Side-chain replacements in a nanobody against AP complex subunit sigma

The target was a vertebrate AP complex subunit sigma, the small subunit of an adaptor complex that sorts membrane cargo. Its site combined hydrophobic strand residues, loops and neighbouring helices bearing acidic side chains.

Target sequence: MLRFVLLFSRQGKLRLQQWYRAGAERDKRKAARELMQAVLARKPKMCSFLEWGELKVVYKRYASLYFCCAIEGADNELLTLELIHRYVELLDKYFGSVCELDIIFNFEKAYFILDEFVMGGEIQDTSKKSVLKAIEQADLLQEEDESPRSVLEEMGLA

Starting nanobody: QVQLVETGGGLVQAGGSLRLSCAASGSTSNIALMGWFRQAPGKEREFVATIRWIGGRTYYADSVKGRFTISRDNGKNMVYLQMHSLKPEDTAIYYCAAWVRRDNEILSGTMYWGQGTQVTVSS

All structures and outcomes here were computed predictions, and none was tested experimentally. Numbering runs sequentially along each chain, without an antibody scheme. Every replacement was made in the nanobody, and each mutant was built on and compared with the working design, meaning the best one up to that point.

The first mutant was L33->G in CDR1, where the leucine only grazed target C99 and D102. Predicted affinity fell sharply, and no reliable binding pose emerged. Such light contacts hardly explain the loss, but glycine may have loosened CDR1 or removed support for neighbouring side chains.

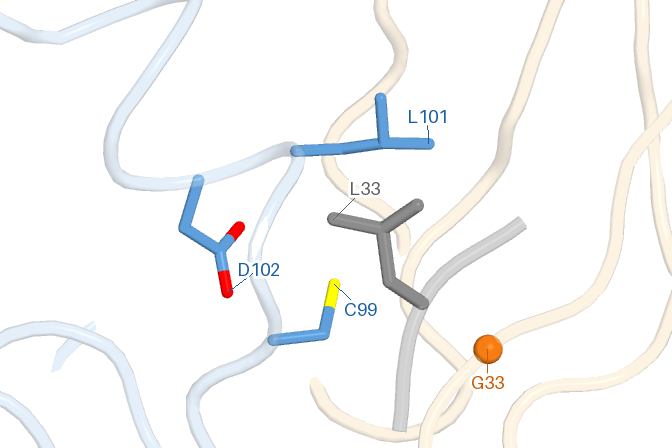
L33->G beside target C99, L101 and D102, with the old side chain gray, the new one orange and target residues blue. Only one of the repeated predictions is pictured each time, with dashes for its possible hydrogen bonds; the text goes by what most predictions agree on, which may be fewer bonds.

I106->V + S108->V changed CDR3. I106 had rested against target V88, E89 and D92, while S108 brushed target A63. The pair was predicted to be very damaging, and the nanobody could not be placed with confidence. Shortening residue 106 or crowding the loop with a branched residue at 108 could each have been responsible.

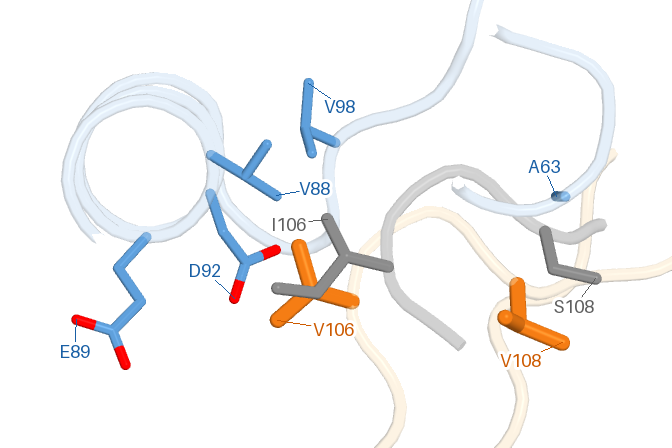
I106->V + S108->V with target A63, V88, E89 and D92.

L33->M + R52->K altered the lightly engaged leucine and a CDR2 arginine that formed a salt bridge to target D102 and hydrogen bonds to the backbone of target F95, G96 and S97. This was predicted to be tolerated, with no clear gain, so it was not kept. In a shifted pose, M33 lay against target C99 and L101, and K52 retained the salt bridge and the bonds to target G96 and S97. Lysine seemed able to do much of the arginine's job.

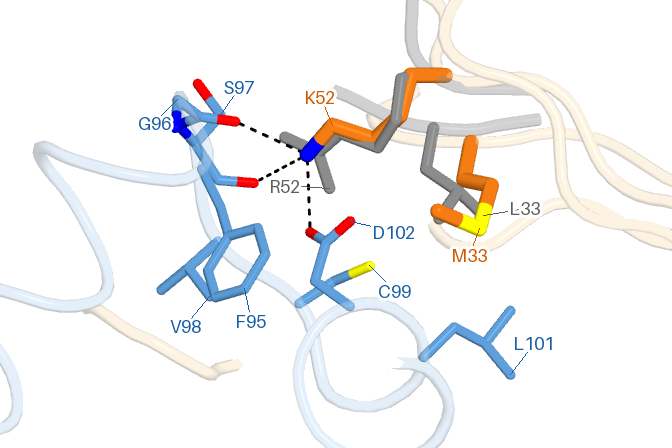
L33->M + R52->K with target F95 through C99, L101 and D102.

W99->M + S108->M put two methionines into CDR3, where the tryptophan had covered target V98 and C99 and the serine had just reached target A63. This mutant was expected to hurt badly, and it gave no dependable complex. A flexible methionine may have been a poor substitute for the broad, rigid ring, but added bulk at 108 was an equally possible cause.

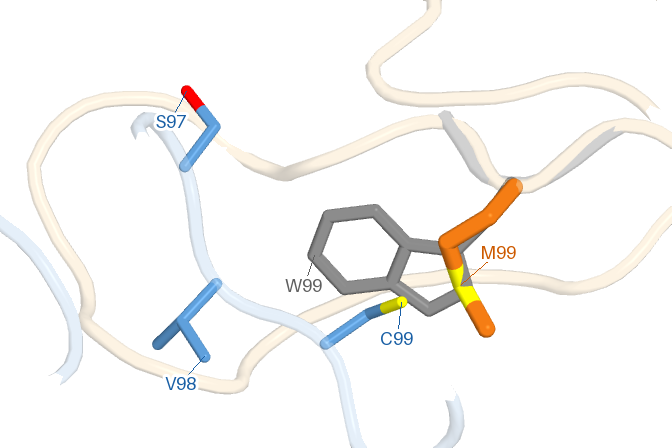
W99->M laid onto the earlier pose, with target S97, V98 and C99.

R52->K + R57->W revisited the arginine paired with target D102 and also changed R57 in CDR2, which had hydrogen-bonded to target Y94 while lying near the positive target K109. Predicted affinity rose, and this became the working design. The pose adjusted, with W57 against target Y94 and F95, K52 still paired with target D102, and binder Y59 gaining a hydrogen bond to that aspartate. Trading charge repulsion for aromatic packing was a plausible reason, although the tryptophan was never tested alone.

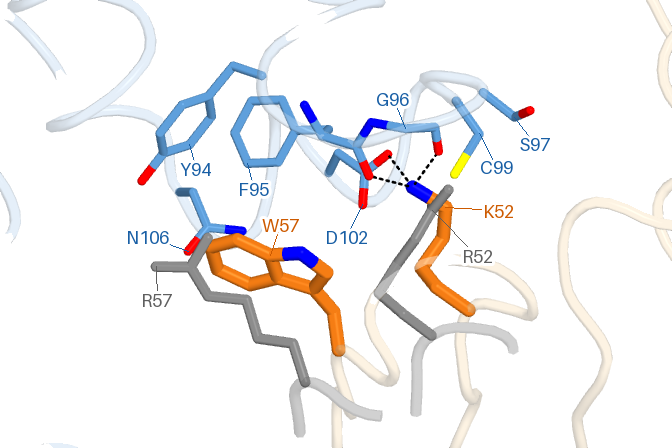
R52->K + R57->W with target Y94, F95, G96, S97 and D102.

Next came L33->T + K52->G. The leucine now sat against target C99, and the lysine held target D102 and the backbone of target F95 and G96. Predicted affinity fell. T33 still reached target C99, but G52 made no lasting contact, and binder I54 picked up target S97. Losing the salt bridge and backbone bonds was the likeliest cost, though the more polar threonine may have contributed.

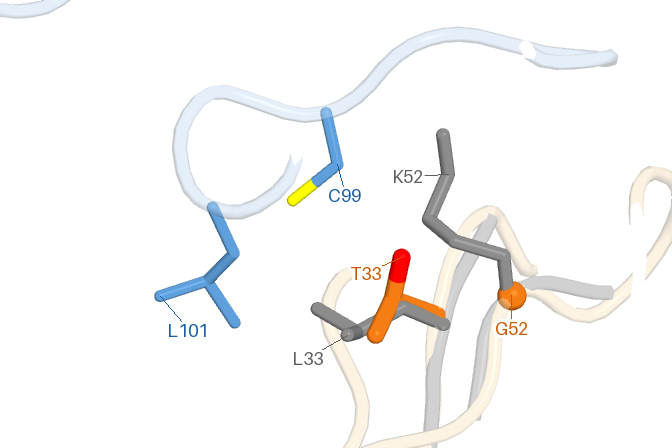
L33->T + K52->G with target C99 and L101, the old binder laid onto the new pose.

K52->R + Y59->F restored the arginine opposite target D102 and removed a hydroxyl from CDR2. Y59 had lain against target L101, D102 and F105 and hydrogen-bonded to target D102 and N106. The combination was predicted to be damaging. The nanobody moved, and although R52 made the salt bridge and backbone bonds, F59 touched only target N106. That pointed toward the missing hydroxyl, which suits such polar partners, but the two replacements were not separated.

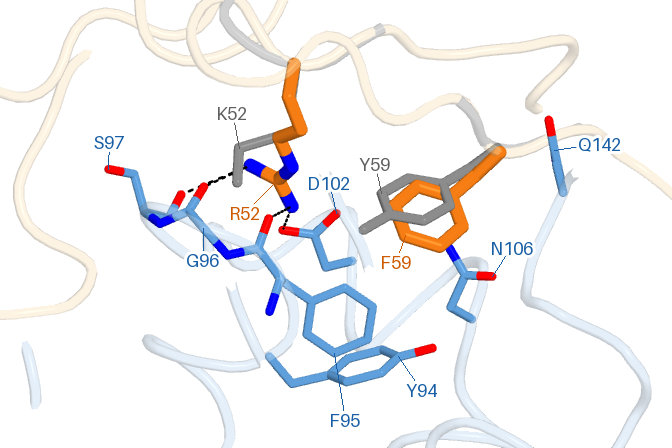
K52->R + Y59->F with target F95, G96, S97, D102 and N106, the old binder laid onto the new pose.

K52->I + R101->I exchanged two positive side chains for hydrophobic ones. K52 had been bridging to target D102, while R101 in CDR3 bridged to target D92 and leaned on target S97. There was a large fall in predicted affinity, with no convincing pose. Isoleucine offers neither charge nor side-chain hydrogen bonds, so both target aspartates were probably left without partners.

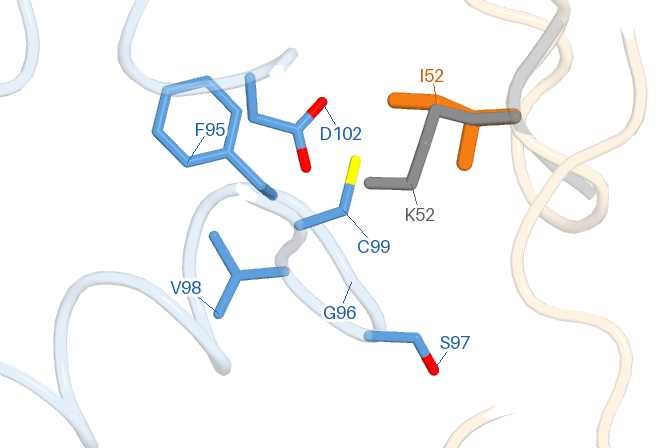
K52->I laid onto the earlier pose, with target F95 through C99 and D102.

L107->F was a single replacement in CDR3, at a leucine nestled among target Y62, L65, F67, V98 and C99. It was predicted to be advantageous and was carried forward. The phenylalanine kept all those neighbours and also reached target V88, E100 and I103. This largely hydrophobic pocket apparently had room to spare, and the larger ring probably filled it better while complementing the aromatic residues lining it.

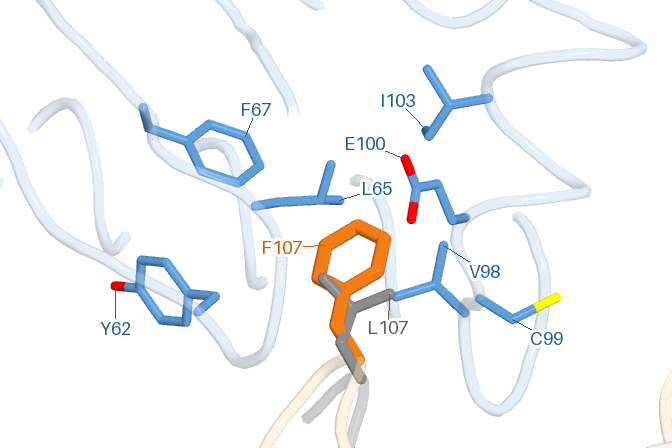
L107->F with target Y62, L65, F67, V98, E100 and I103, the old binder laid onto the new pose.

G109->E added a side chain at a CDR3 position with no persistent target contact. Predicted affinity stayed about level, and the working design kept its glycine. The glutamate lay against target C99 and hydrogen-bonded to the backbone of target E100, but the pose shifted and binder Y59 lost its hold on target L101 and D102. The gains and losses may simply have cancelled.

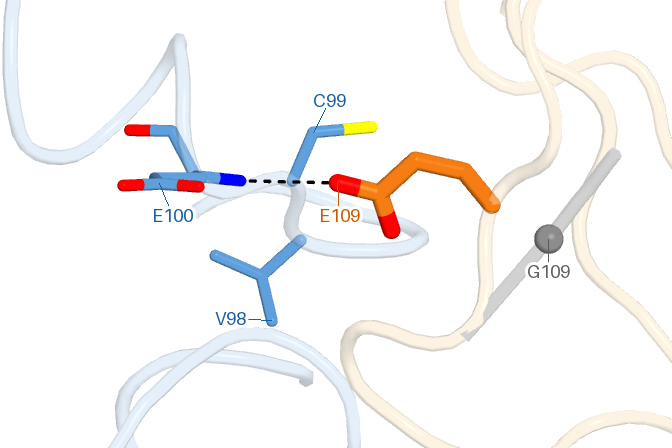
G109->E with target V98, C99 and E100.

K52->N placed a shorter, neutral amide where lysine had engaged target D102 and the backbone of target F95 and G96. This was expected to hurt. The asparagine still made hydrogen bonds, to target F95, S97 and D102, and the backbones of binder A32 and I54 gained bonds to target S97, yet the salt bridge was gone. As a lone replacement, it suggested that neutral hydrogen bonds could not stand in for the lysine's charge and reach.

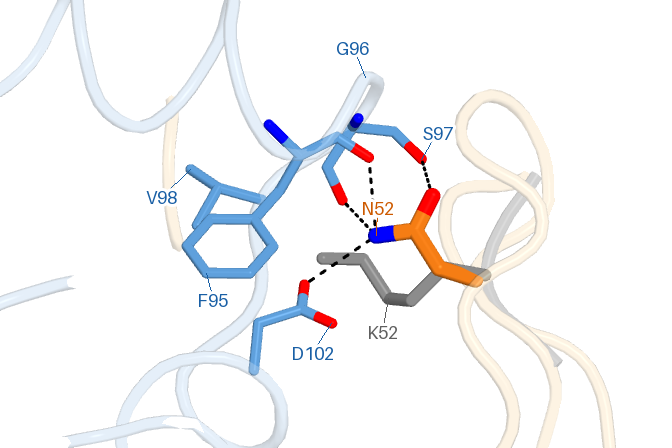
K52->N with target F95, G96, S97 and D102, the old binder laid onto the new pose.

R101->D reversed the charge of the CDR3 residue that paired with target D92 and touched target S97. Predicted affinity fell steeply, leaving no trustworthy arrangement to inspect. A short acidic side chain could not keep that salt bridge and may have repelled target D92, a reading consistent with the earlier mutant carrying isoleucine here.

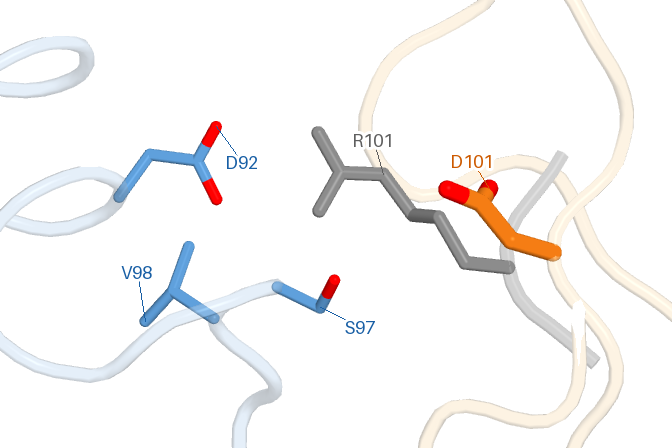
R101->D laid onto the earlier pose, with target D92, S97 and V98.

L33->I + S108->G involved two marginal contacts, the leucine now skimming target C99 and L101 and the serine skimming target A63. The pair was expected to help, and both entered the working design. In a shifted pose, I33 settled more fully against target C99 and L101, while G108 remained only lightly in touch with target A63. Binder Y59 traded its contacts with target L101 and D102 for packing against target N106, so its bond to the aspartate appeared dispensable. A snugger fit at 33 or more backbone freedom beside binder F107 could explain the gain, and neither was isolated.

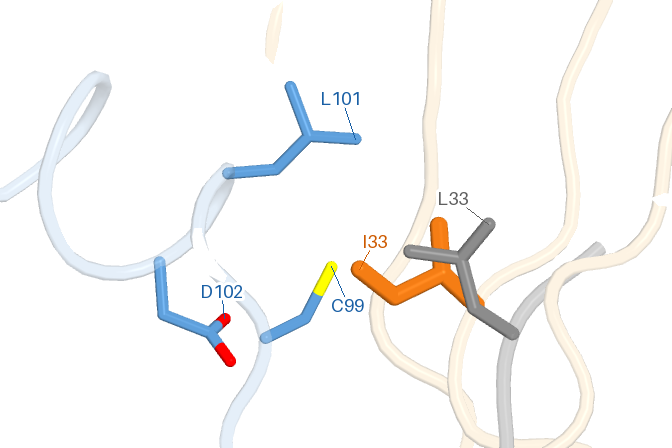
L33->I with target C99, L101 and D102.

I106->T + F107->I changed adjacent CDR3 residues. I106 rested on target V88 and D92, and F107 occupied the pocket around target Y62, L65 and F67, now extending to target L91. This was predicted to be severely damaging, and no credible pose was found. Leucine and phenylalanine had both been accommodated at 107, so isoleucine's branching close to the backbone may have fitted poorly. Threonine at 106 may also have weakened the hydrophobic contact with target V88.

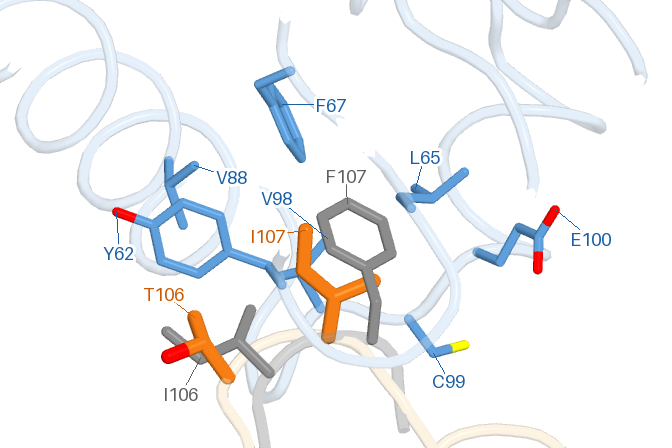
I106->T + F107->I with target Y62, L65, F67, V88 and V98.

I106->P + G109->E again altered the isoleucine beside target V88 and D92, together with the glycine that had no regular partner. Predicted affinity rose, making this the working design. P106 kept the isoleucine's neighbours, and E109 met target C99 and bonded to the backbone of target E100, despite lying near that residue's negative charge. Binder R101 gained a bond to the backbone of target V98, binder W99 moved from target C99 to L101, and binder F107 gave up target V88 and L91. Since glutamate had made little difference earlier, proline or the intervening changes at 33 and 108 may have positioned it more usefully.

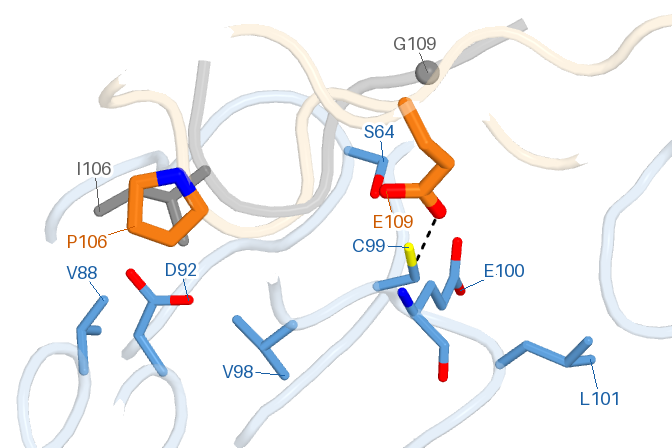
I106->P + G109->E with target V88, D92, V98, C99 and E100.

E109->G reverted only the glutamate, which touched target C99 and the backbone of target E100, leaving the proline in place. The reversion was expected to hurt greatly and was not kept. Glycine made no stable contact, the pose moved, and binder T50 lost target F105, binder W99 lost target L101 and binder R101 lost its bond to target V98. Proline alone therefore did not seem to account for the previous gain. In this version of the loop, the glutamate probably served as an anchor worth more than any repulsion it incurred.

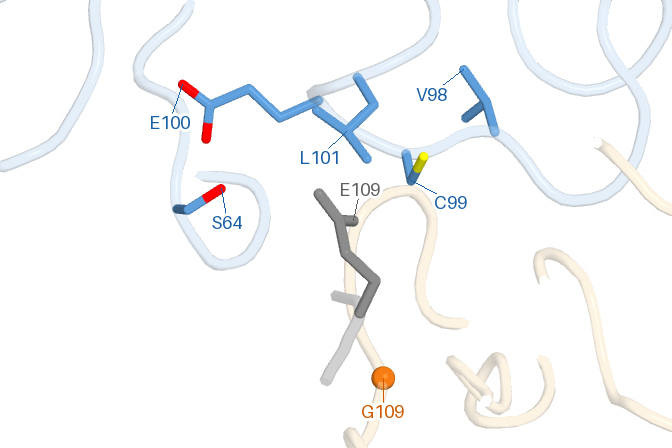
E109->G with target V98, C99, E100 and L101.

The best design overall carried L33->I + R52->K + R57->W + I106->P + L107->F + S108->G + G109->E. Its predicted affinity was far above that of the starting nanobody, and its interface was modelled with confidence.

Final nanobody: QVQLVETGGGLVQAGGSLRLSCAASGSTSNIAIMGWFRQAPGKEREFVATIKWIGGWTYYADSVKGRFTISRDNGKNMVYLQMHSLKPEDTAIYYCAAWVRRDNEPFGETMYWGQGTQVTVSS

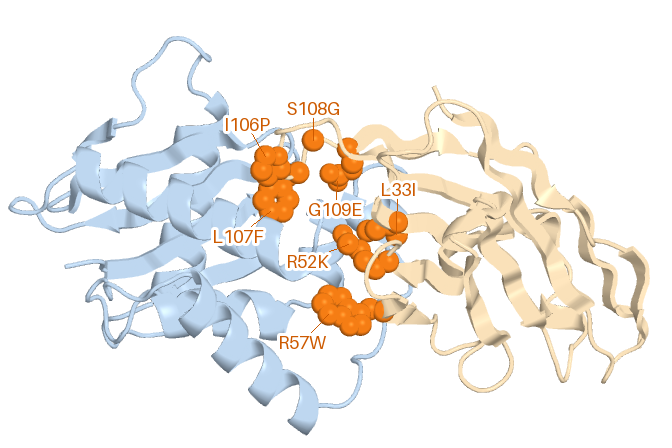
The final complex, with the target pale blue, the nanobody pale orange and side chains that differ from the start as orange spheres.

Against this target, the predictions favored a phenylalanine at binder position 107 in the pocket formed by target Y62, L65, F67 and V98, together with long positive side chains at 52 and 101 facing target D102 and D92. Around that core they favored tryptophan at 57 against target Y94 and F95, tyrosine at 59 bonding to target N106, and isoleucine at 33 and tryptophan at 99 near target L101, although the evidence for each came from paired replacements. In CDR3, proline at 106 was favored when accompanied by glutamate at 109, with glycine at 108. The changes to avoid, as modelled, were removing the positive charge at 52 or 101, cutting 33 down to glycine and dropping E109 once the proline was present. Valine or threonine at 106, isoleucine at 107, methionine at 99, phenylalanine at 59 and larger residues at 108 also deserve caution, since each appeared only in a pair predicted to bind less well.